Exploring a minibinder interface, one mutation at a time

The target is a DUF1292 domain-containing protein from Heliobacterium.

Target sequence: MELEREQAERLEKEENNRIVVRYLCGGYKRKVIFNGRWLIRDVEGEGDVNTLYSVALTTKEQLFVLIVNRETNEGDYLVFPTFDEMSDSDQVPPNILELVAGELGEECIEFLDI

Starting binder sequence: HPPTQEELLRQREEVLEQKAQVRARLDQRAPQGPTPESEAADRRDERIRDALVARLAELRRQLEAVQ

Modelled complex:
């Protein structure tokens, strides 16, 4: 019982928000590892159905953005210290920004025409 | 009989779905700590994903040829 509790606690501490990202850059396989949680995963950017955006909030509260082509797996990533910097960068489409703001608990005001 | 454009587009959709399923399996295992078993599963799924990407490249060439 005590050993099982210690193992469970160790696994829970090692159970982390571990994220492993795999993609291609110039035909070379890339693997990036960090701790965080996905806010959105594989969402099409407005205006280009083949470009997928995935955004994670890291445990250091930065924003990791993966941008990949859904057919080729070619891509790259960006890291922003804050949502405001991501929003101001012009590197992330408005539909993605809206979804990420919603997941971060930023207010997303919707005016209903009722 | 050579495949039609319609059949090639259907095959492309199937491969994209299979690729998404492989990615989901990789994502689901990532939060768990690495073990020999999970690493072997990751390597297998990475090989499957690479094969699916190669298939998508071939389908793209075939689709371009029938246009």
């Amino acid at each position: 019982m005590e050993l099982e509790r210690e193992q469970a606690e160790r696994l829970e501490k090692e159970e982390n928000n571990r994220i492993v990202v795999r993609y291609l850059c110039g035909g070379y396989k890339r693997k990036v590892i960090f701790n965080g949680r996905w806010l959105i995963r594989d969402v099409e950017g407005e205006g280009d159905v083949n470009t997928l955006y995935s955004v994670a909030l890291t445990t250091k509260e930065q924003l990791f953005v993966l941008i990949v082509n859904r057919e080729t797996n070619e891509g790259d990533y960006l890291v922003f210290p804050t949502f405001d910097e991501m929003s101001d960068s012009d590197q992330v489409p408005p539909n993605i920004l809206e979804l990420v703001a919603g997941e971060l608990g930023e207010e997303c005001i919707e005016f209903l025409d009722i | 009989h050579p495949p039609t454009q319609e059949e090639l587009l259907r095959q492309r959709e199937e491969v994209l779905e299979q690729k998404a399923q492989v990615r989901a399996r990789l994502d689901q295992r990532a939060p768990q700590g690495p073990t020999p078993e999970s690493e072997a599963a990751d390597r297998r799924d990475e090989r499957i994903r690479d094969a699916l990407v190669a298939r998508l490249a071939e389908l793209r060439r075939q689709l371009e040829a029938v246009q």

All structures and binding changes here come from a model's predictions of each variant's interface, not from measurements.

What happens in the first round with p.Arg23Gln? The binder's Arg23, in helix 1, forms a salt bridge with target Asp42 while resting against the similarly charged target Arg41.

Result: Computed binding goes down sharply, and the starting design remains the running best. The model cannot place this variant reliably, so its contacts are unknown. A shorter side chain with a neutral, polar tip may offer neither charge pairing nor good packing.

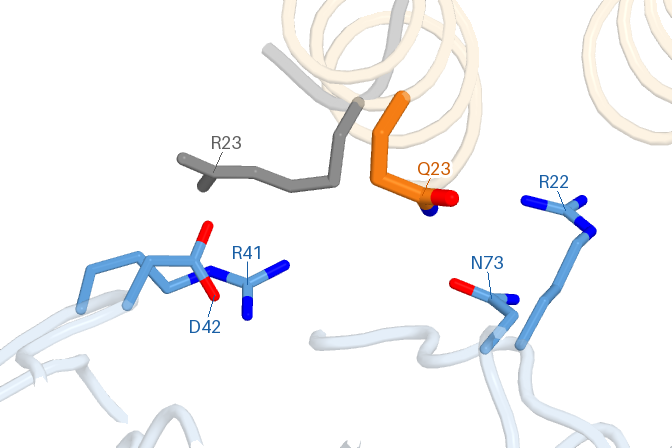
The p.Arg23Gln site, with the old side chain in gray, the new one in orange, and target Arg22, Arg41, Asp42 and Asn73 in blue. Throughout, dashed lines are the polar contacts of just the one model drawn; the discussion ignores those that don't recur across predictions.

How does p.Arg23Lys fare? It replaces the same arginine, beside target Arg41 and Asp42, with another positive residue.

Result: The variant comes out far ahead in the prediction and becomes the running best. Lys23 keeps the salt bridge to target Asp42 and stays near target Arg41 without pressing on it, while binder Glu46 gains a salt bridge to target Lys31. Lysine's slimmer tip may fit beside the target's arginine more easily than a broad guanidinium group does.

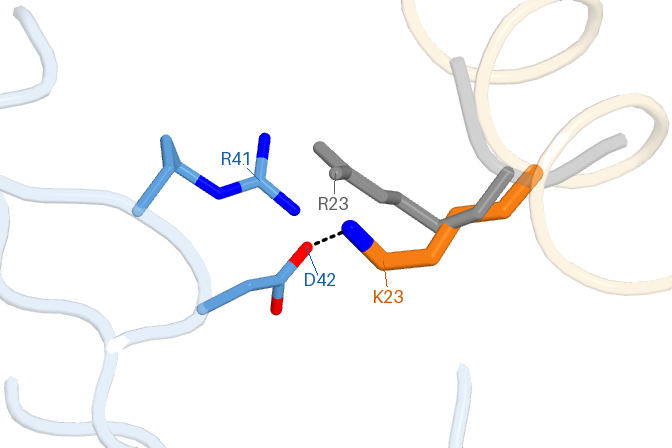
The p.Arg23Lys mutation beside target Arg41 and Asp42.

What does p.Pro34Asp do in the binder's loop, where Pro34 lies against target Arg18?

Result: There is a large drop in computed binding, so proline stays. Asp34 forms a salt bridge with target Arg18 and binder Arg12 gains a hydrogen bond to target Asn50, but binder Glu46 loses target Lys31. Proline's rigid ring may shape the loop in a way that an added charge pair cannot replace.

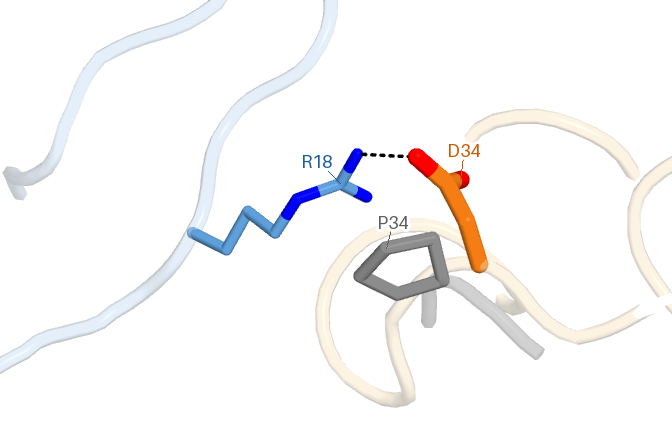
The p.Pro34Asp mutation with target Arg18.

What follows from p.Arg49Gln in helix 2? The binder's Arg49 sits near target Arg22 and Lys29, both also positive.

Result: Computed binding goes up, and Gln49 joins Lys23 in the running best. The glutamine only grazes target Arg22 and Asn73. Elsewhere, binder Lys23 settles against target Asp42, and binder Pro31 against target Asn16. Since the new side chain touches so little, relief of charge repulsion is the likely reason.

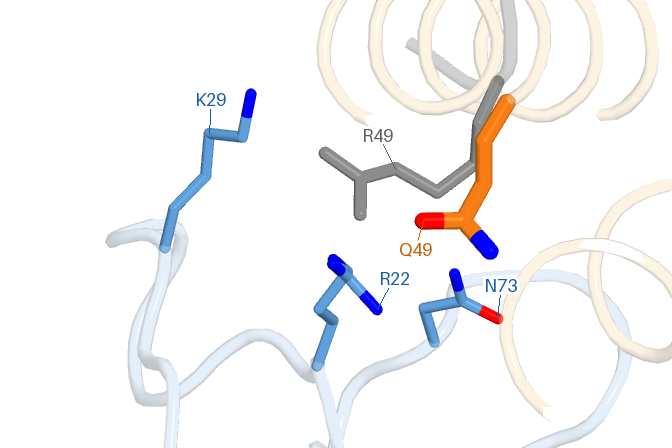
The p.Arg49Gln mutation among target Arg22, Lys29 and Asn73.

How does the interface respond to p.Ala30Phe? Ala30, late in the binder's first helix, nestles against target Val20 and makes a backbone hydrogen bond to target Arg18.

Result: This variant falls far behind in the prediction and is set aside. Phe30 finds no lasting partner, and the bridge from binder Glu46 to target Lys31 disappears. The ring is probably too large for a spot where the backbone comes so close to the target.

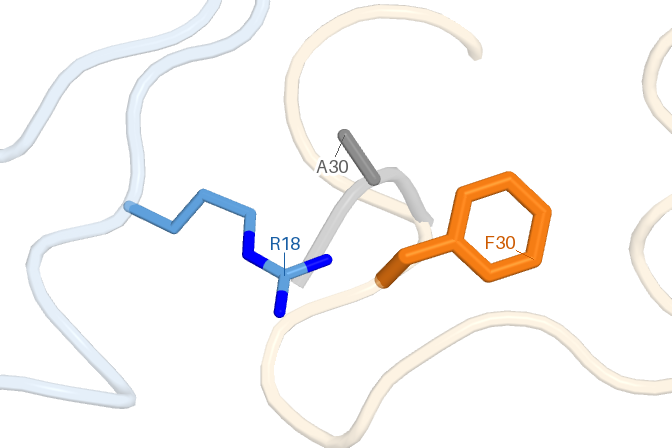
The p.Ala30Phe mutation near target Arg18, with the previous binder superimposed on the new pose.

What about reversing a charge with p.Glu13Arg? The binder's Glu13, in helix 1, just brushes target Arg70.

Result: Computed binding holds about level, and the running best is unchanged. Arg13 makes no consistent contact, and binder Pro31 leaves target Asn16. Position 13 appears to be peripheral to the interface.

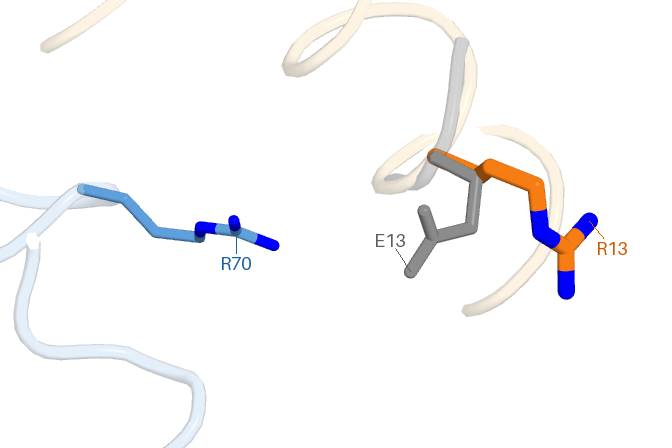
The p.Glu13Arg mutation with target Arg70.

What is the effect of p.Arg60His, given that Arg60 in the binder's second helix forms a salt bridge with target Glu71?

Result: The two designs are roughly even in the prediction, and Arg60 is retained. His60 has no stable contact with the target. The bridge may be dispensable because binder Arg12 also pairs with that glutamate.

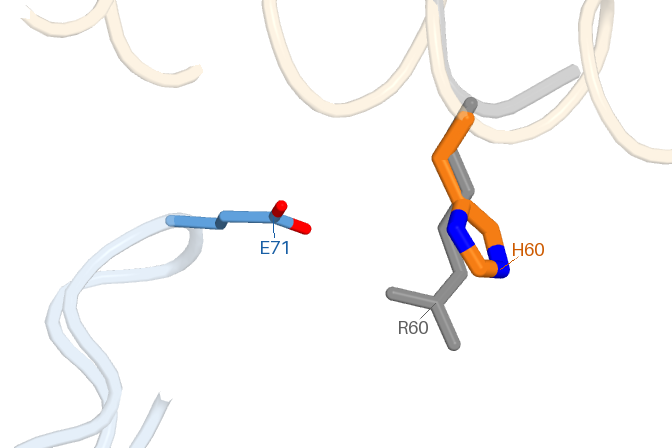
The p.Arg60His mutation with target Glu71.

Where does p.Gln49Gly lead? This round removes the binder side chain that lightly touches target Arg22 and Asn73.

Result: Computed binding scarcely moves, so Gln49 stays. Gly49 does not engage the target, and binder Lys23 loses its close packing with target Asp42. This supports the idea that the earlier gain came from removing arginine rather than from anything particular to glutamine.

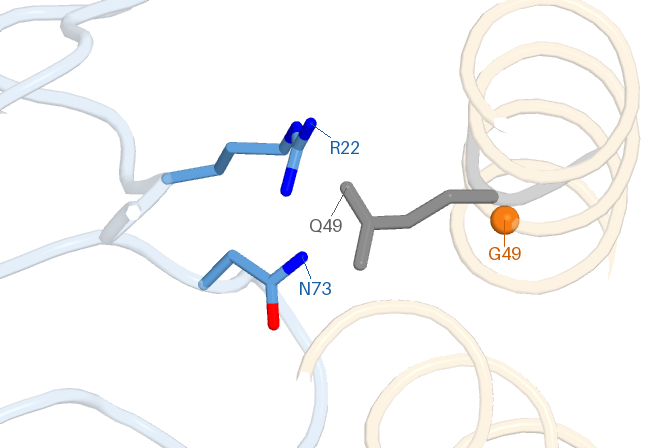
The p.Gln49Gly mutation near target Arg22 and Asn73.

What happens with p.Lys23Met? In the running best, Lys23 lies against target Arg41 and Asp42, sharing the charge of the first and forming a salt bridge with the second.

Result: The prediction is close to a tie, and Lys23 is kept. Met23 rests against both target residues, with neither the attraction nor the repulsion, so the two losses may cancel. Considering arginine and glutamine too, the site seems to prefer a long, slender, flexible side chain, with charge optional.

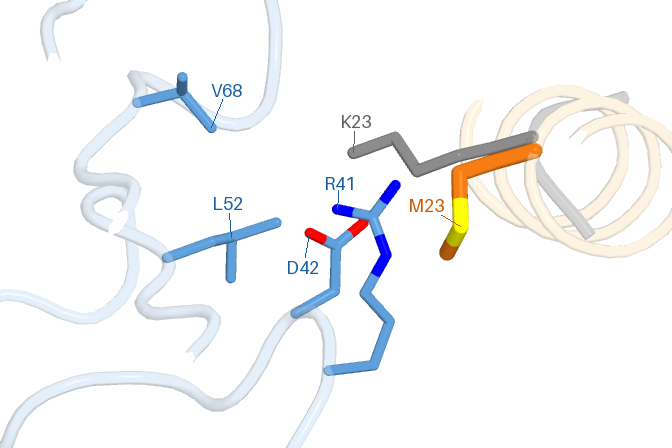
The p.Lys23Met mutation among target Arg41, Asp42, Leu52 and Val68.

How does p.Ala30Asp compare with the running best? It puts an acid where the binder's alanine touches target Val20 and shares a backbone hydrogen bond with target Arg18.

Result: Computed binding goes down steeply, and Ala30 remains. Asp30 only skims target Arg18. Binder Asp27 now sits near the like-charged target Asp42, while binder Pro31 and Glu46 lose target Asn16 and Lys31, respectively. Together with the phenylalanine round, this suggests a snug site suited to a small, nonpolar side chain.

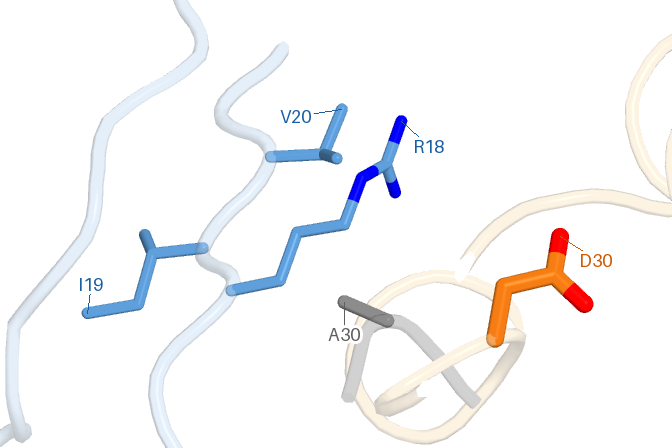
The p.Ala30Asp mutation beside target Arg18, Ile19 and Val20.

What does p.Gln49Asp bring to helix 2, where the binder's glutamine makes only glancing contact with target Arg22 and Asn73?

Result: Computed binding is essentially unchanged, and the mutation is not carried forward. Asp49 gains a hydrogen bond to target Asn73, but binder Leu16 loses target Glu71 and binder Glu46 loses target Lys31. Glutamine, glycine and aspartate behave alike here, probably because all avoid arginine's positive charge.

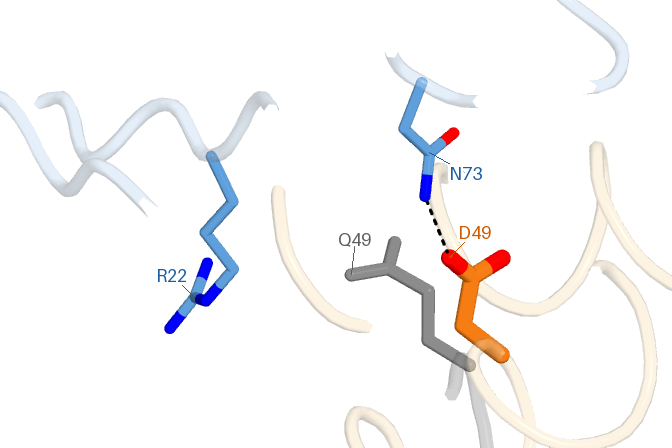
The p.Gln49Asp mutation near target Arg22 and Asn73.

What comes of p.Gly33Tyr? Gly33, in the binder's loop, makes faint contact with target Arg18.

Result: The variant comes out behind in the prediction, so glycine stays. Tyr33 has no regular partner, binder Ala30 loses target Arg18 and Val20, and binder Pro31 loses target Asn16. Glycine may permit a turn that holds the end of helix 1 against the target.

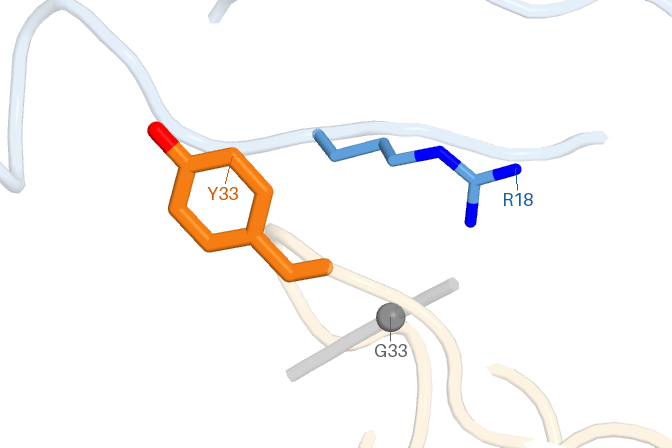
The p.Gly33Tyr mutation with target Arg18.

How does p.Asp50Glu play out? It lengthens the acid in the binder's second helix that forms a salt bridge with target Lys29.

Result: Little changes in computed binding, and the running best keeps Asp50. Glu50 makes the same bridge, presumably because the flexible lysine accommodates either length.

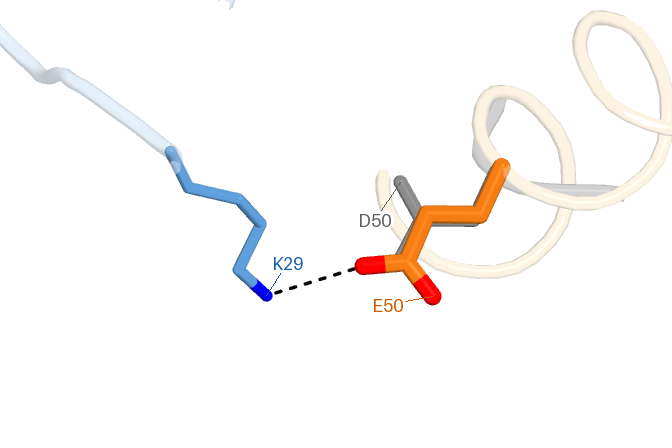
The p.Asp50Glu mutation with target Lys29.

What does p.Arg12Ile do in helix 1? The binder's Arg12 hydrogen-bonds to target Asn50 and lies along target Glu71, with which it forms a salt bridge.

Result: Computed binding goes down by a wide margin, and Arg12 stays. No dependable pose emerges, so new contacts cannot be described. Isoleucine lacks the reach, charge and hydrogen-bonding groups of arginine, which probably serves as an anchor here.

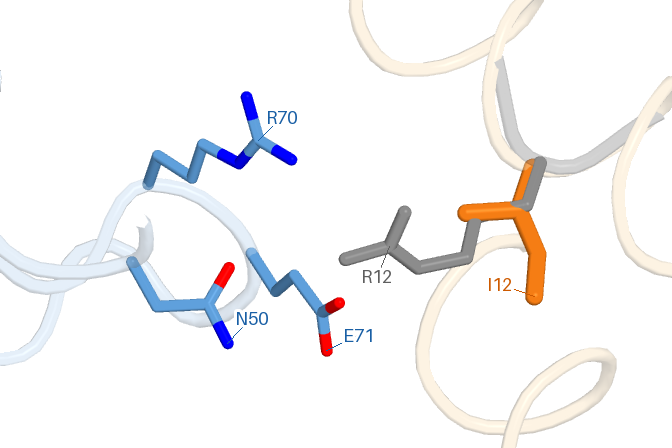
The p.Arg12Ile variant superimposed on the earlier design's pose, with target Asn50, Arg70 and Glu71.

What happens when p.Leu26Phe places an aromatic ring in helix 1, where the binder's leucine leans on target Arg22?

Result: The prediction puts this variant behind, and it is dropped. Phe26 still rests on target Arg22, while binder Glu46 loses target Lys31. That bridge also vanishes at no clear cost with p.Gln49Asp, so the contacts do not fully explain the decline.

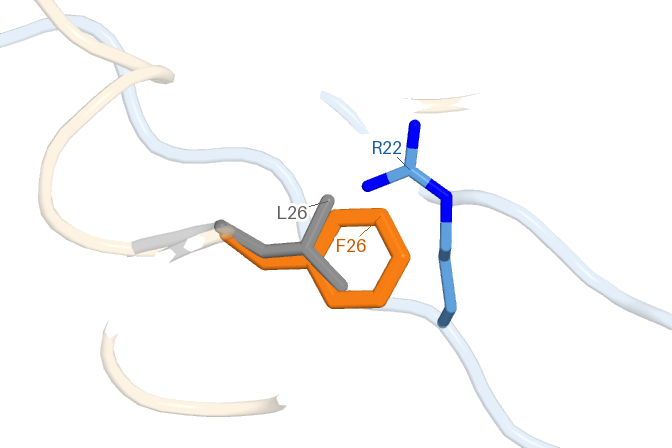
The p.Leu26Phe mutation with target Arg22.

And what of p.Leu26Asp, which swaps that same leucine against target Arg22 for a negative charge?

Result: Computed binding goes far down, leaving Leu26 in place. Asp26 makes no persistent contact. Binder Glu46 leaves target Arg22 and pairs with target Lys29, binder Gln49 hydrogen-bonds to target Asn73, and binder Pro31 loses target Asn16. Leucine's size and nonpolar shape may support the network around the target's arginine better than either a short acid or a bulky ring.

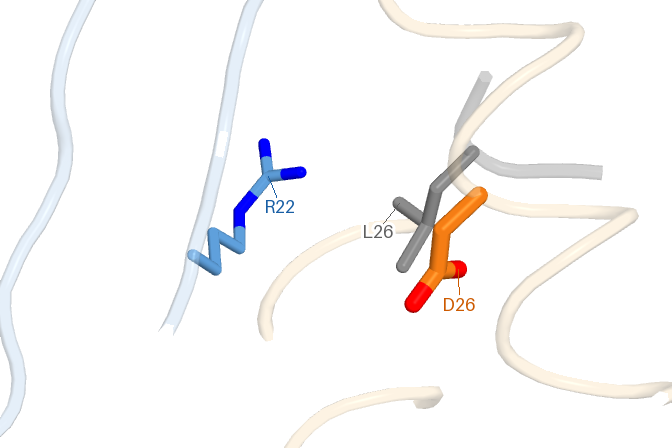
The p.Leu26Asp mutation with target Arg22.

How does p.Glu13Asp fare, shortening the binder acid that just reaches target Arg70 from helix 1?

Result: It comes out about even in the prediction, and Glu13 is kept. Asp13 has no sustained contact. As with arginine at this position, the side chain seems to contribute little.

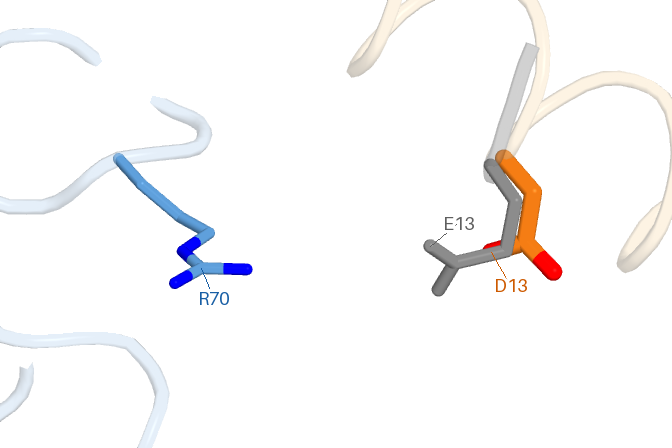
The p.Glu13Asp mutation with target Arg70.

The best design overall is p.Arg23Lys + p.Arg49Gln. Its computed binding is far above that of the starting design, and its interface is predicted with confidence.

Final binder sequence: HPPTQEELLRQREEVLEQKAQVKARLDQRAPQGPTPESEAADRRDERIQDALVARLAELRRQLEAVQ

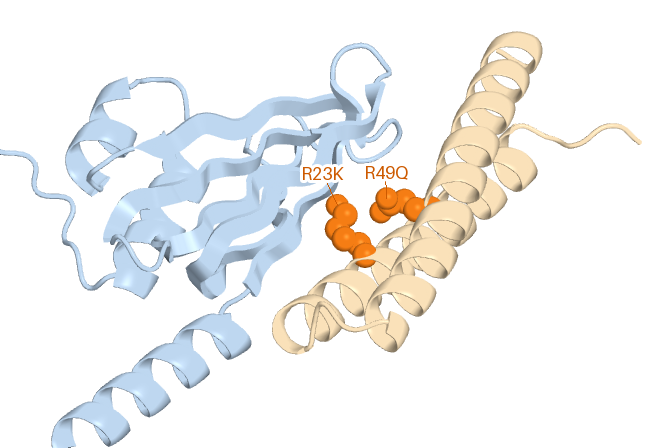
The whole final complex, with the target in pale blue, the binder in pale orange, and the side chains from p.Arg23Lys + p.Arg49Gln as orange spheres.

For this target, the predictions favor a first helix that offers arginine at position 12 to target Asn50 and Glu71, and a slender lysine or methionine at 23 beside target Arg41 and Asp42. They also favor leucine at 26 against target Arg22 and a small alanine at 30 against target Arg18 and Val20, followed by Gly33 and Pro34 in the binder's loop. In helix 2, either acid serves at 50 opposite target Lys29, position 49 does better neutral or acidic, and the salt bridge from 60 appears optional.

Other modelled contacts are not tested by direct mutation. Binder Leu16, Lys19, Val53 and Leu56 meet the target stretch from Arg70 to Asn73, binder Asp27 pairs with target Arg41, and binder Asp42 and Glu46 pair with target Arg22.

The predictions argue against arginine at binder positions 23 and 49, next to the target's positive residues, as well as glutamine at 23, isoleucine at 12 and aromatic rings at 26, 30 or 33. They also disfavor trading the nonpolar contacts at 26, 30 or 34 for aspartate, even though a target arginine lies close to each.